# A nanobody against phosphoglycerate mutase

The target was 2,3-diphosphoglycerate-dependent phosphoglycerate mutase from Pseudomonadota.

Target sequence: MELVLIRHGQTRANAEGRYLGSLDLPLDITGLAQMWELAEELANDLPFDRLLCSPLLRARQSAELLGERLGLVPHIMPAFRERYVGCFEGLTQGEAAARYPDLWALNITRRWHLAPPGGEPLGAMAARLGAALESLSQEQQATRILLVAHGVVGRMCRALLEEGFSNFFERQLGNGDRIALTLTPGIMLHSWPVSD

Starting nanobody, numbered sequentially along its chain: QVQLQESGGGLVQAGGSLRLSCAASAALSNIDVIGWYRQAPGKERAAAAAAFRSGYTYAADSVKGRFTISRDNAKNTVYLQMNSLKPEDTAVYYCAAYVRRLGGALYWGQGTQVTVSS

All structures and binding effects described here were computed, not measured.

## The loops facing target Ile29, Leu32 and Trp36

In the variant changing binder Tyr58 to Phe and Leu106 to Pro, predicted binding was stronger than at the start. Without its hydroxyl, residue 58 lost a hydrogen bond to target Gln61, but the ring stayed against Leu32 and traded Leu65 for Glu64. Proline kept the leucine's contact with target Ile29. Elsewhere, binder Tyr37 gained a hydrogen bond to the target's Leu27 backbone, and binder Phe52 reached target Leu65. Neither substitution could be credited alone, and both were carried forward.

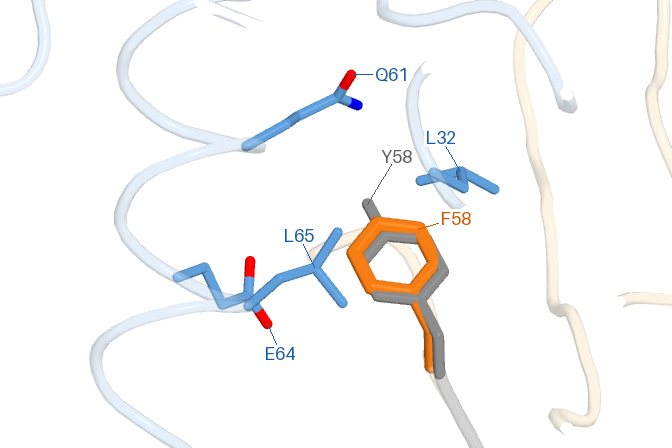
Tyr58 to Phe, with the old side chain gray, the new one orange, and target Leu32, Gln61, Glu64 and Leu65 blue. In every panel, a dashed line is a polar contact in that particular model; the description keeps to bonds found in a majority of the models.

The model suggested that Val33 to Leu, Phe52 to Tyr and Phe58 to Arg left the nanobody's affinity far below that of the best design so far. The old side chains had covered a largely nonpolar target surface including Ile29, Leu32 and Trp36. Added polarity may have suited it poorly, but the variant could not be placed reliably.

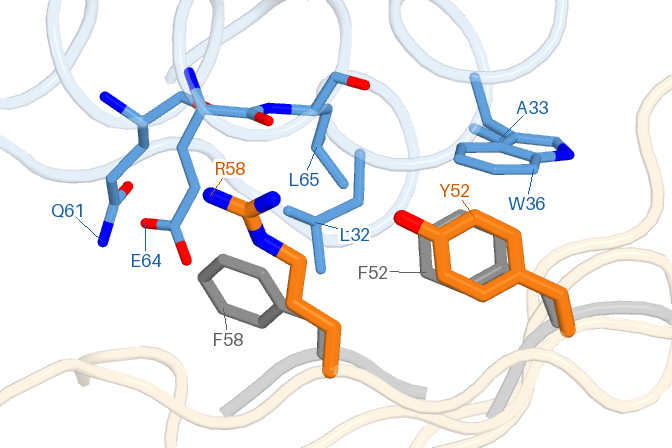
Phe58 to Arg and Phe52 to Tyr, laid onto the earlier pose beside target Leu32, Trp36, Glu64 and Leu65.

Engineered into the best design so far, Ile34 to Ala, Tyr56 to Phe and Tyr98 to Gly greatly loosened predicted binding. Binder Phe56 kept the tyrosine's contacts. Binder Tyr98, however, had rested on target Ile29, Thr30 and Ala33, whereas glycine only grazed Ile29. Losing that ring was a plausible cause, though binder Phe52 and Phe58 also shed contacts.

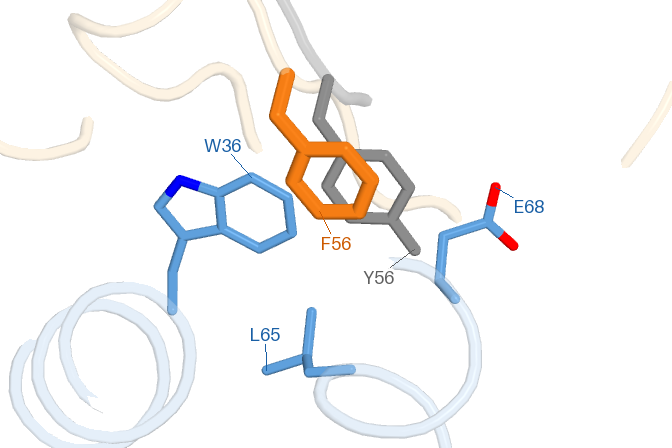
Tyr56 to Phe beside target Trp36, Leu65 and Glu68.

## The rim at target Trp36 and Glu37

Changing binder Ile34 to Met, Ser54 to Ala and Arg100 to Lys weakened predicted binding. Residue 34 lost its marginal contact with target Ile29, and alanine could not replace the serine's hydrogen bond to target Trp36. Lysine, still positively charged, kept the salt bridge to target Glu37.

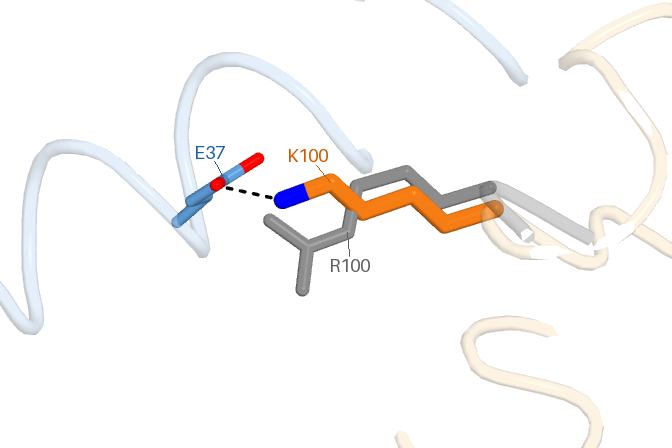
Arg100 to Lys beside target Glu37.

With Ile34 to Phe and Ser54 to Thr installed, the nanobody was predicted to be a far inferior binder. Residue 34 still only brushed target Ile29. Threonine touched target Trp36 but, despite its hydroxyl, lost the hydrogen bond. Binder Tyr56 also left Trp36, and binder Tyr37 lost its bond to target Leu27, suggesting that the added bulk disturbed the wider fit.

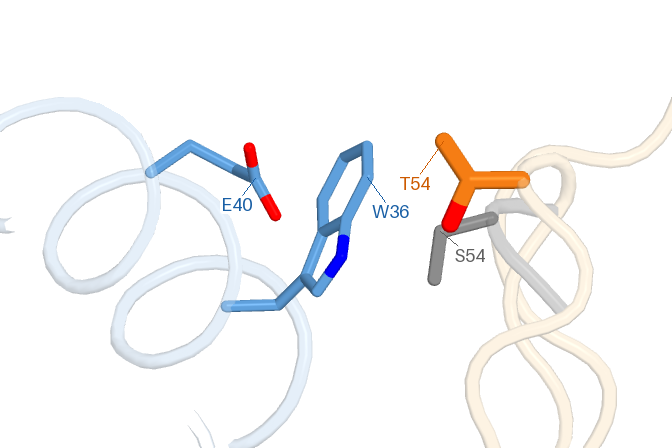
Ser54 to Thr beside target Trp36 and Glu40.

In the variant changing binder Tyr56 to Val, Phe58 to Asn and Arg100 to Lys, computed binding was far weaker than in the best design so far. No dependable arrangement of the complex emerged. The rings had spanned target Leu32, Trp36, Glu64, Leu65 and Glu68, a surface that smaller side chains probably could not cover.

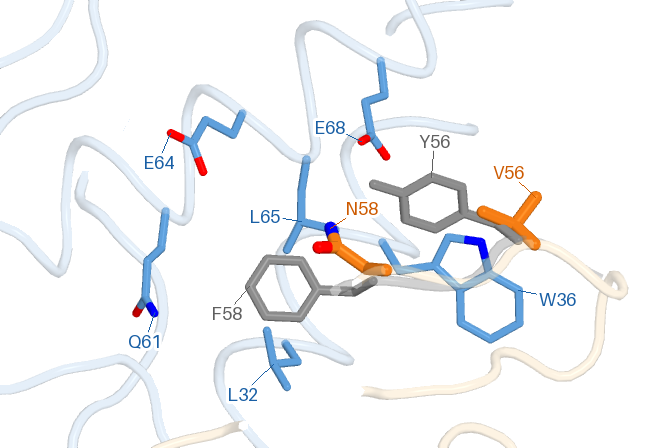
Phe58 to Asn and Tyr56 to Val near target Leu32, Trp36, Glu64, Leu65 and Glu68.

The model suggested that changing only binder Ser54 to Ala and Arg100 to Lys left affinity about where it was, and the pair was not kept. Alanine lay against target Trp36 without the hydrogen bond, and lysine still paired with target Glu37. That hydrogen bond therefore seemed dispensable. The comparison also implicated Ile34 to Met in the earlier loss with this pair. Since binder Ile34 hardly met the target, it may have mattered by supporting the nanobody's own fold.

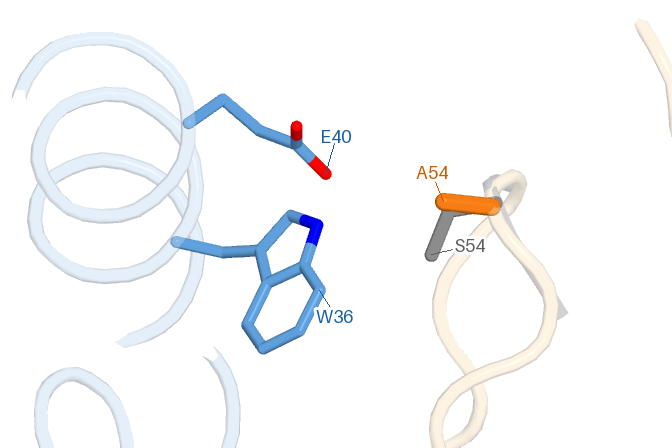
Ser54 to Ala beside target Trp36 and Glu40.

## The helical face around target Leu32 and Leu65

Introduced into the best design so far, Val33 to Ile, Phe58 to Arg and Ala97 to Leu sharply loosened modelled binding. The complex was too uncertain to read new contacts from. Arginine again replaced a ring that had rested on nonpolar target Leu32, but crowding from the other, enlarged side chains was also possible.

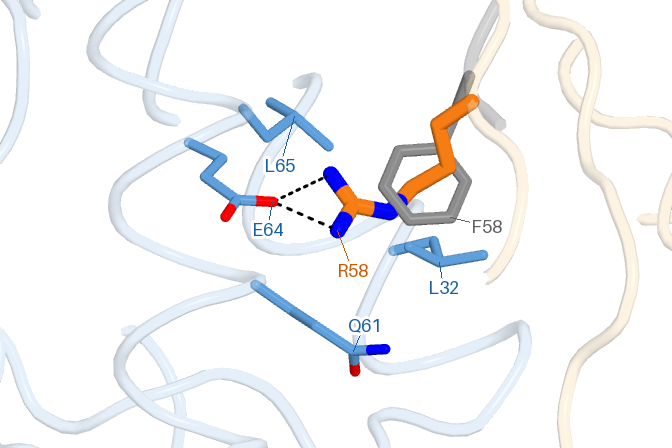
Phe58 to Arg near target Leu32, Gln61, Glu64 and Leu65.

Changing binder Phe52 to Tyr, Tyr56 to Arg and Arg100 to Tyr greatly weakened predicted binding. The substitutions added polarity where rings had met target Trp36 and Leu65, and removed the charge that had paired with target Glu37. Without a trustworthy structure, these remained only possible explanations.

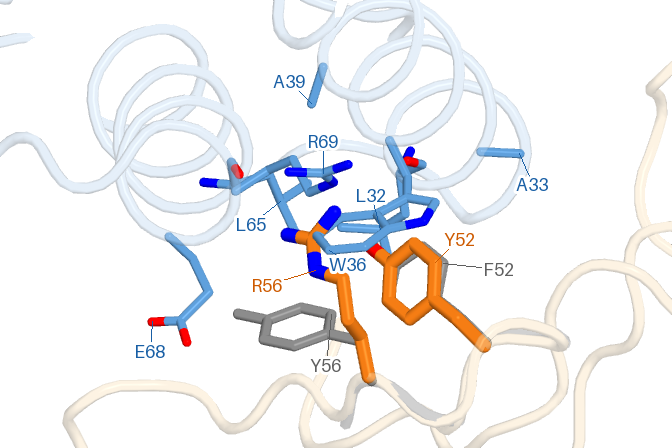
Phe52 to Tyr and Tyr56 to Arg, laid onto the earlier pose beside target Leu32, Trp36, Leu65 and Glu68.

With Val33 to Trp and Phe52 to Ile installed, the nanobody was expected to be a much poorer binder. Its position on the target was unresolved. Tryptophan may have been too large for the valine's place against target Ile29 and Ala33, while isoleucine lacked the flat ring that had met target Leu32, Trp36 and Leu65.

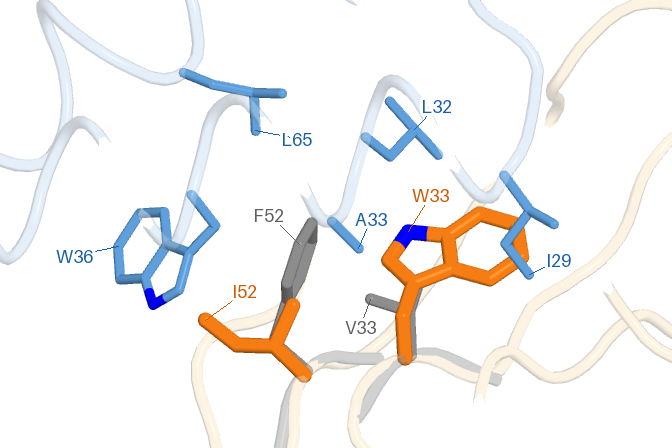
Phe52 to Ile and Val33 to Trp, laid onto the earlier pose beside target Ile29, Leu32, Ala33, Trp36 and Leu65.

In the variant changing binder Ser54 to Asp, Tyr56 to Ala and Phe58 to Leu, predicted binding was far weaker. Aspartate kept the hydrogen bond to target Trp36 but brought a negative charge near target Glu40. Alanine made no lasting contact, and leucine met target Leu65 instead of Leu32 and Glu64. Binder Lys64 also lost its salt bridge to target Glu64. Repulsion and reduced coverage could both have contributed.

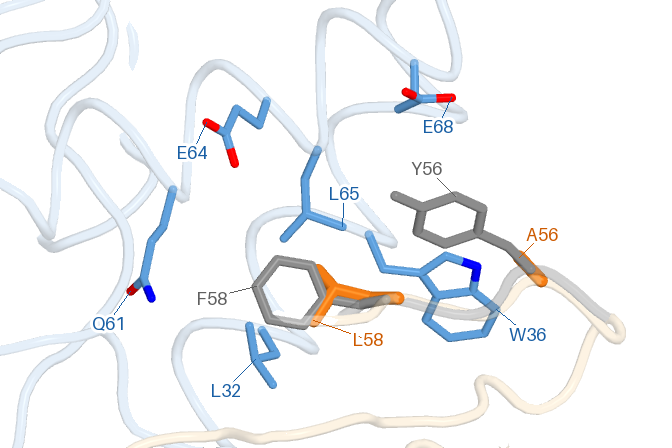
Phe58 to Leu and Tyr56 to Ala beside target Leu32, Trp36, Glu64, Leu65 and Glu68.

## CDR3 and its neighbours along the target's Ile29 helix

The model suggested that changing binder Arg100 to Lys, Arg101 to Ser and Pro106 to Val left affinity higher than before. Lysine retained the salt bridge to target Glu37, valine took over the proline's contact with target Ile29, and residue 101 had no stable target partner in either form. These contacts did not explain the gain. All three substitutions were carried forward into the new best design so far.

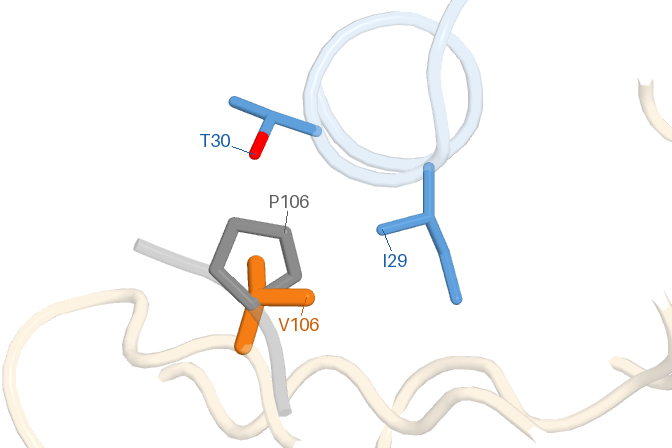
Pro106 to Val beside target Ile29 and Thr30.

Built into that design, Val33 to Ile, Ser54 to Leu and Tyr56 to Trp greatly loosened predicted binding. Isoleucine added a contact with target Leu32, but leucine lost the serine's contact with target Trp36. The new tryptophan stayed on target Trp36 while exchanging Leu65 and Glu68 for Arg69. Binder Tyr37 lost hydrogen bonds to the target backbone at Leu27 and Asp28, so the larger side chains may have shifted the nanobody.

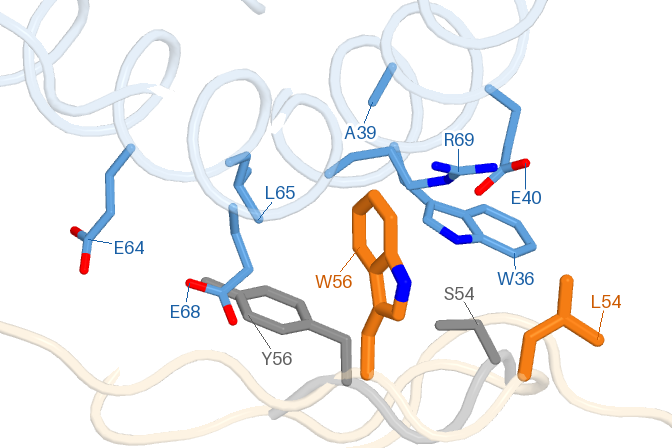
Tyr56 to Trp and Ser54 to Leu beside target Trp36, Leu65, Glu68 and Arg69.

Changing binder Ser54 to Ala, Tyr98 to Arg and Ser101 back to Arg weakened computed binding. Binder Arg98 kept the tyrosine's partners, but alanine only skimmed target Trp36, and binder Tyr37 lost its bond to target Leu27. A flexible, charged chain may have suited target Ile29, Thr30 and Ala33 less well than a ring, though its effect was not isolated.

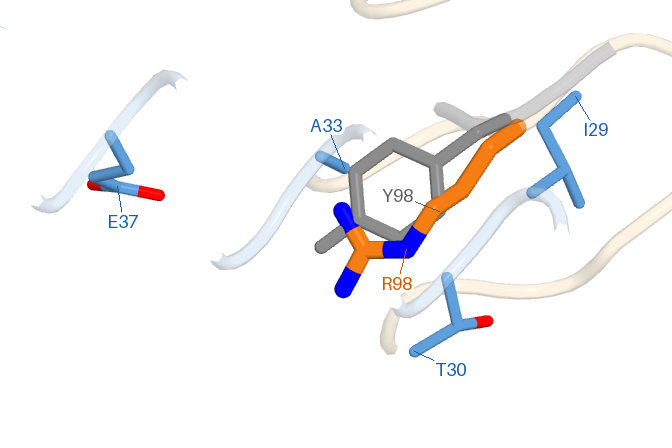
Tyr98 to Arg beside target Ile29, Thr30, Ala33 and Glu37.

With Tyr56 to Asn, Ala96 to Ile and Val106 to Thr installed, the nanobody was predicted to be an inferior binder. Asparagine gave up target Trp36 and Leu65 and scarcely reached Glu68, and binder Tyr37 again lost its bond to target Leu27. Threonine stayed on target Ile29 and isoleucine met it more fully than alanine had, apparently without making up the loss.

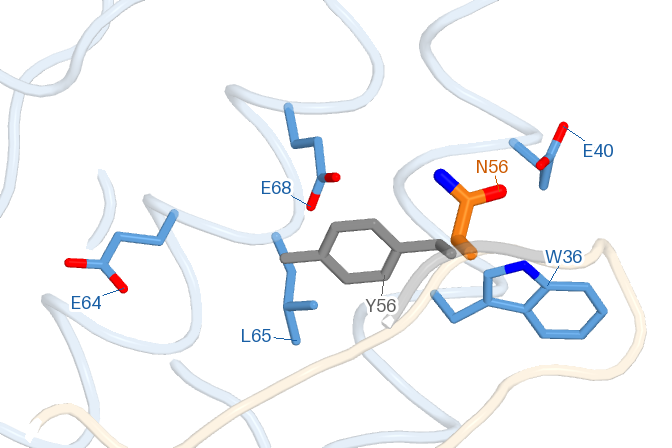
Tyr56 to Asn beside target Trp36, Leu65 and Glu68.

In the variant changing binder Ala50 to Leu, Tyr98 to His and Val106 to Trp, modelled binding was far weaker than in the best design so far. The nanobody had no convincing placement. Larger residues at positions 50 and 106 may have crowded target Leu32 and Ile29, while histidine offered a smaller, more polar ring.

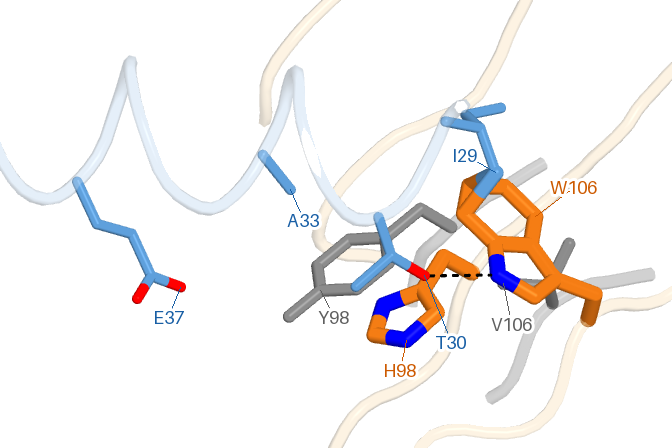
Val106 to Trp and Tyr98 to His near target Ile29, Thr30, Ala33 and Glu37.

The model suggested that changing binder Tyr98 to Met and Val106 to Tyr left affinity far lower than before. Both old residues had pressed against target Ile29, and the new contacts could not be established. A ring at position 106 apparently did not compensate for removing the one at 98.

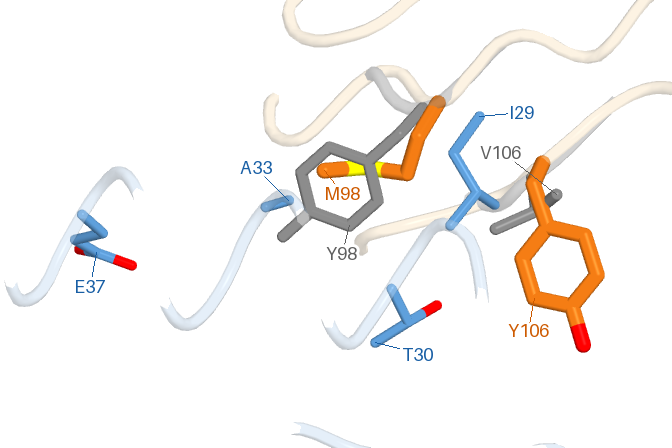
Tyr98 to Met and Val106 to Tyr near target Ile29, Thr30, Ala33 and Glu37.

## The whole interface

The best design overall carried Tyr58 to Phe, Arg100 to Lys, Arg101 to Ser and Leu106 to Val, and was predicted to bind far better than the starting nanobody.

Final sequence: QVQLQESGGGLVQAGGSLRLSCAASAALSNIDVIGWYRQAPGKERAAAAAAFRSGYTFAADSVKGRFTISRDNAKNTVYLQMNSLKPEDTAVYYCAAYVKSLGGAVYWGQGTQVTVSS

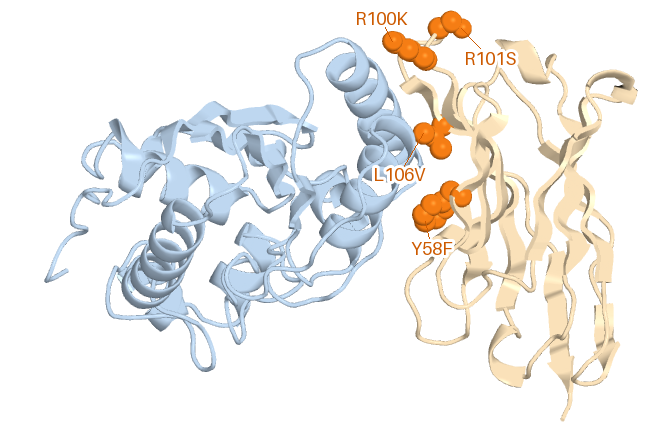
The final complex, with the target pale blue, the binder pale orange and side chains that differ from the start as orange spheres.

The predictions favored aromatic coverage of the target's helices: binder Phe52, Tyr56 and Phe58 across target Leu32, Trp36, Glu64 and Leu65, and binder Tyr98 over target Ile29, Thr30 and Ala33. Beside Ile29 they favored compact nonpolar residues at binder positions 33 and 106, with Ile34 left intact. Binder position 54 suited a small side chain, and position 100 a lysine or arginine facing target Glu37.

The favored design also used framework residues that were never varied. Binder Tyr37 hydrogen-bonded to the target backbone from Leu27 to Ile29, while binder Glu44, Asp61 and Lys64 formed salt bridges with target Arg12, Arg60 and Glu64, respectively.

Because substitutions came in groups, most single-position preferences remained inferences. Within that limit, the predictions favored binders that avoided small or charged replacements for the rings, extra bulk at positions 33 and 54, a large aromatic at 106, and negative charge near target Glu40.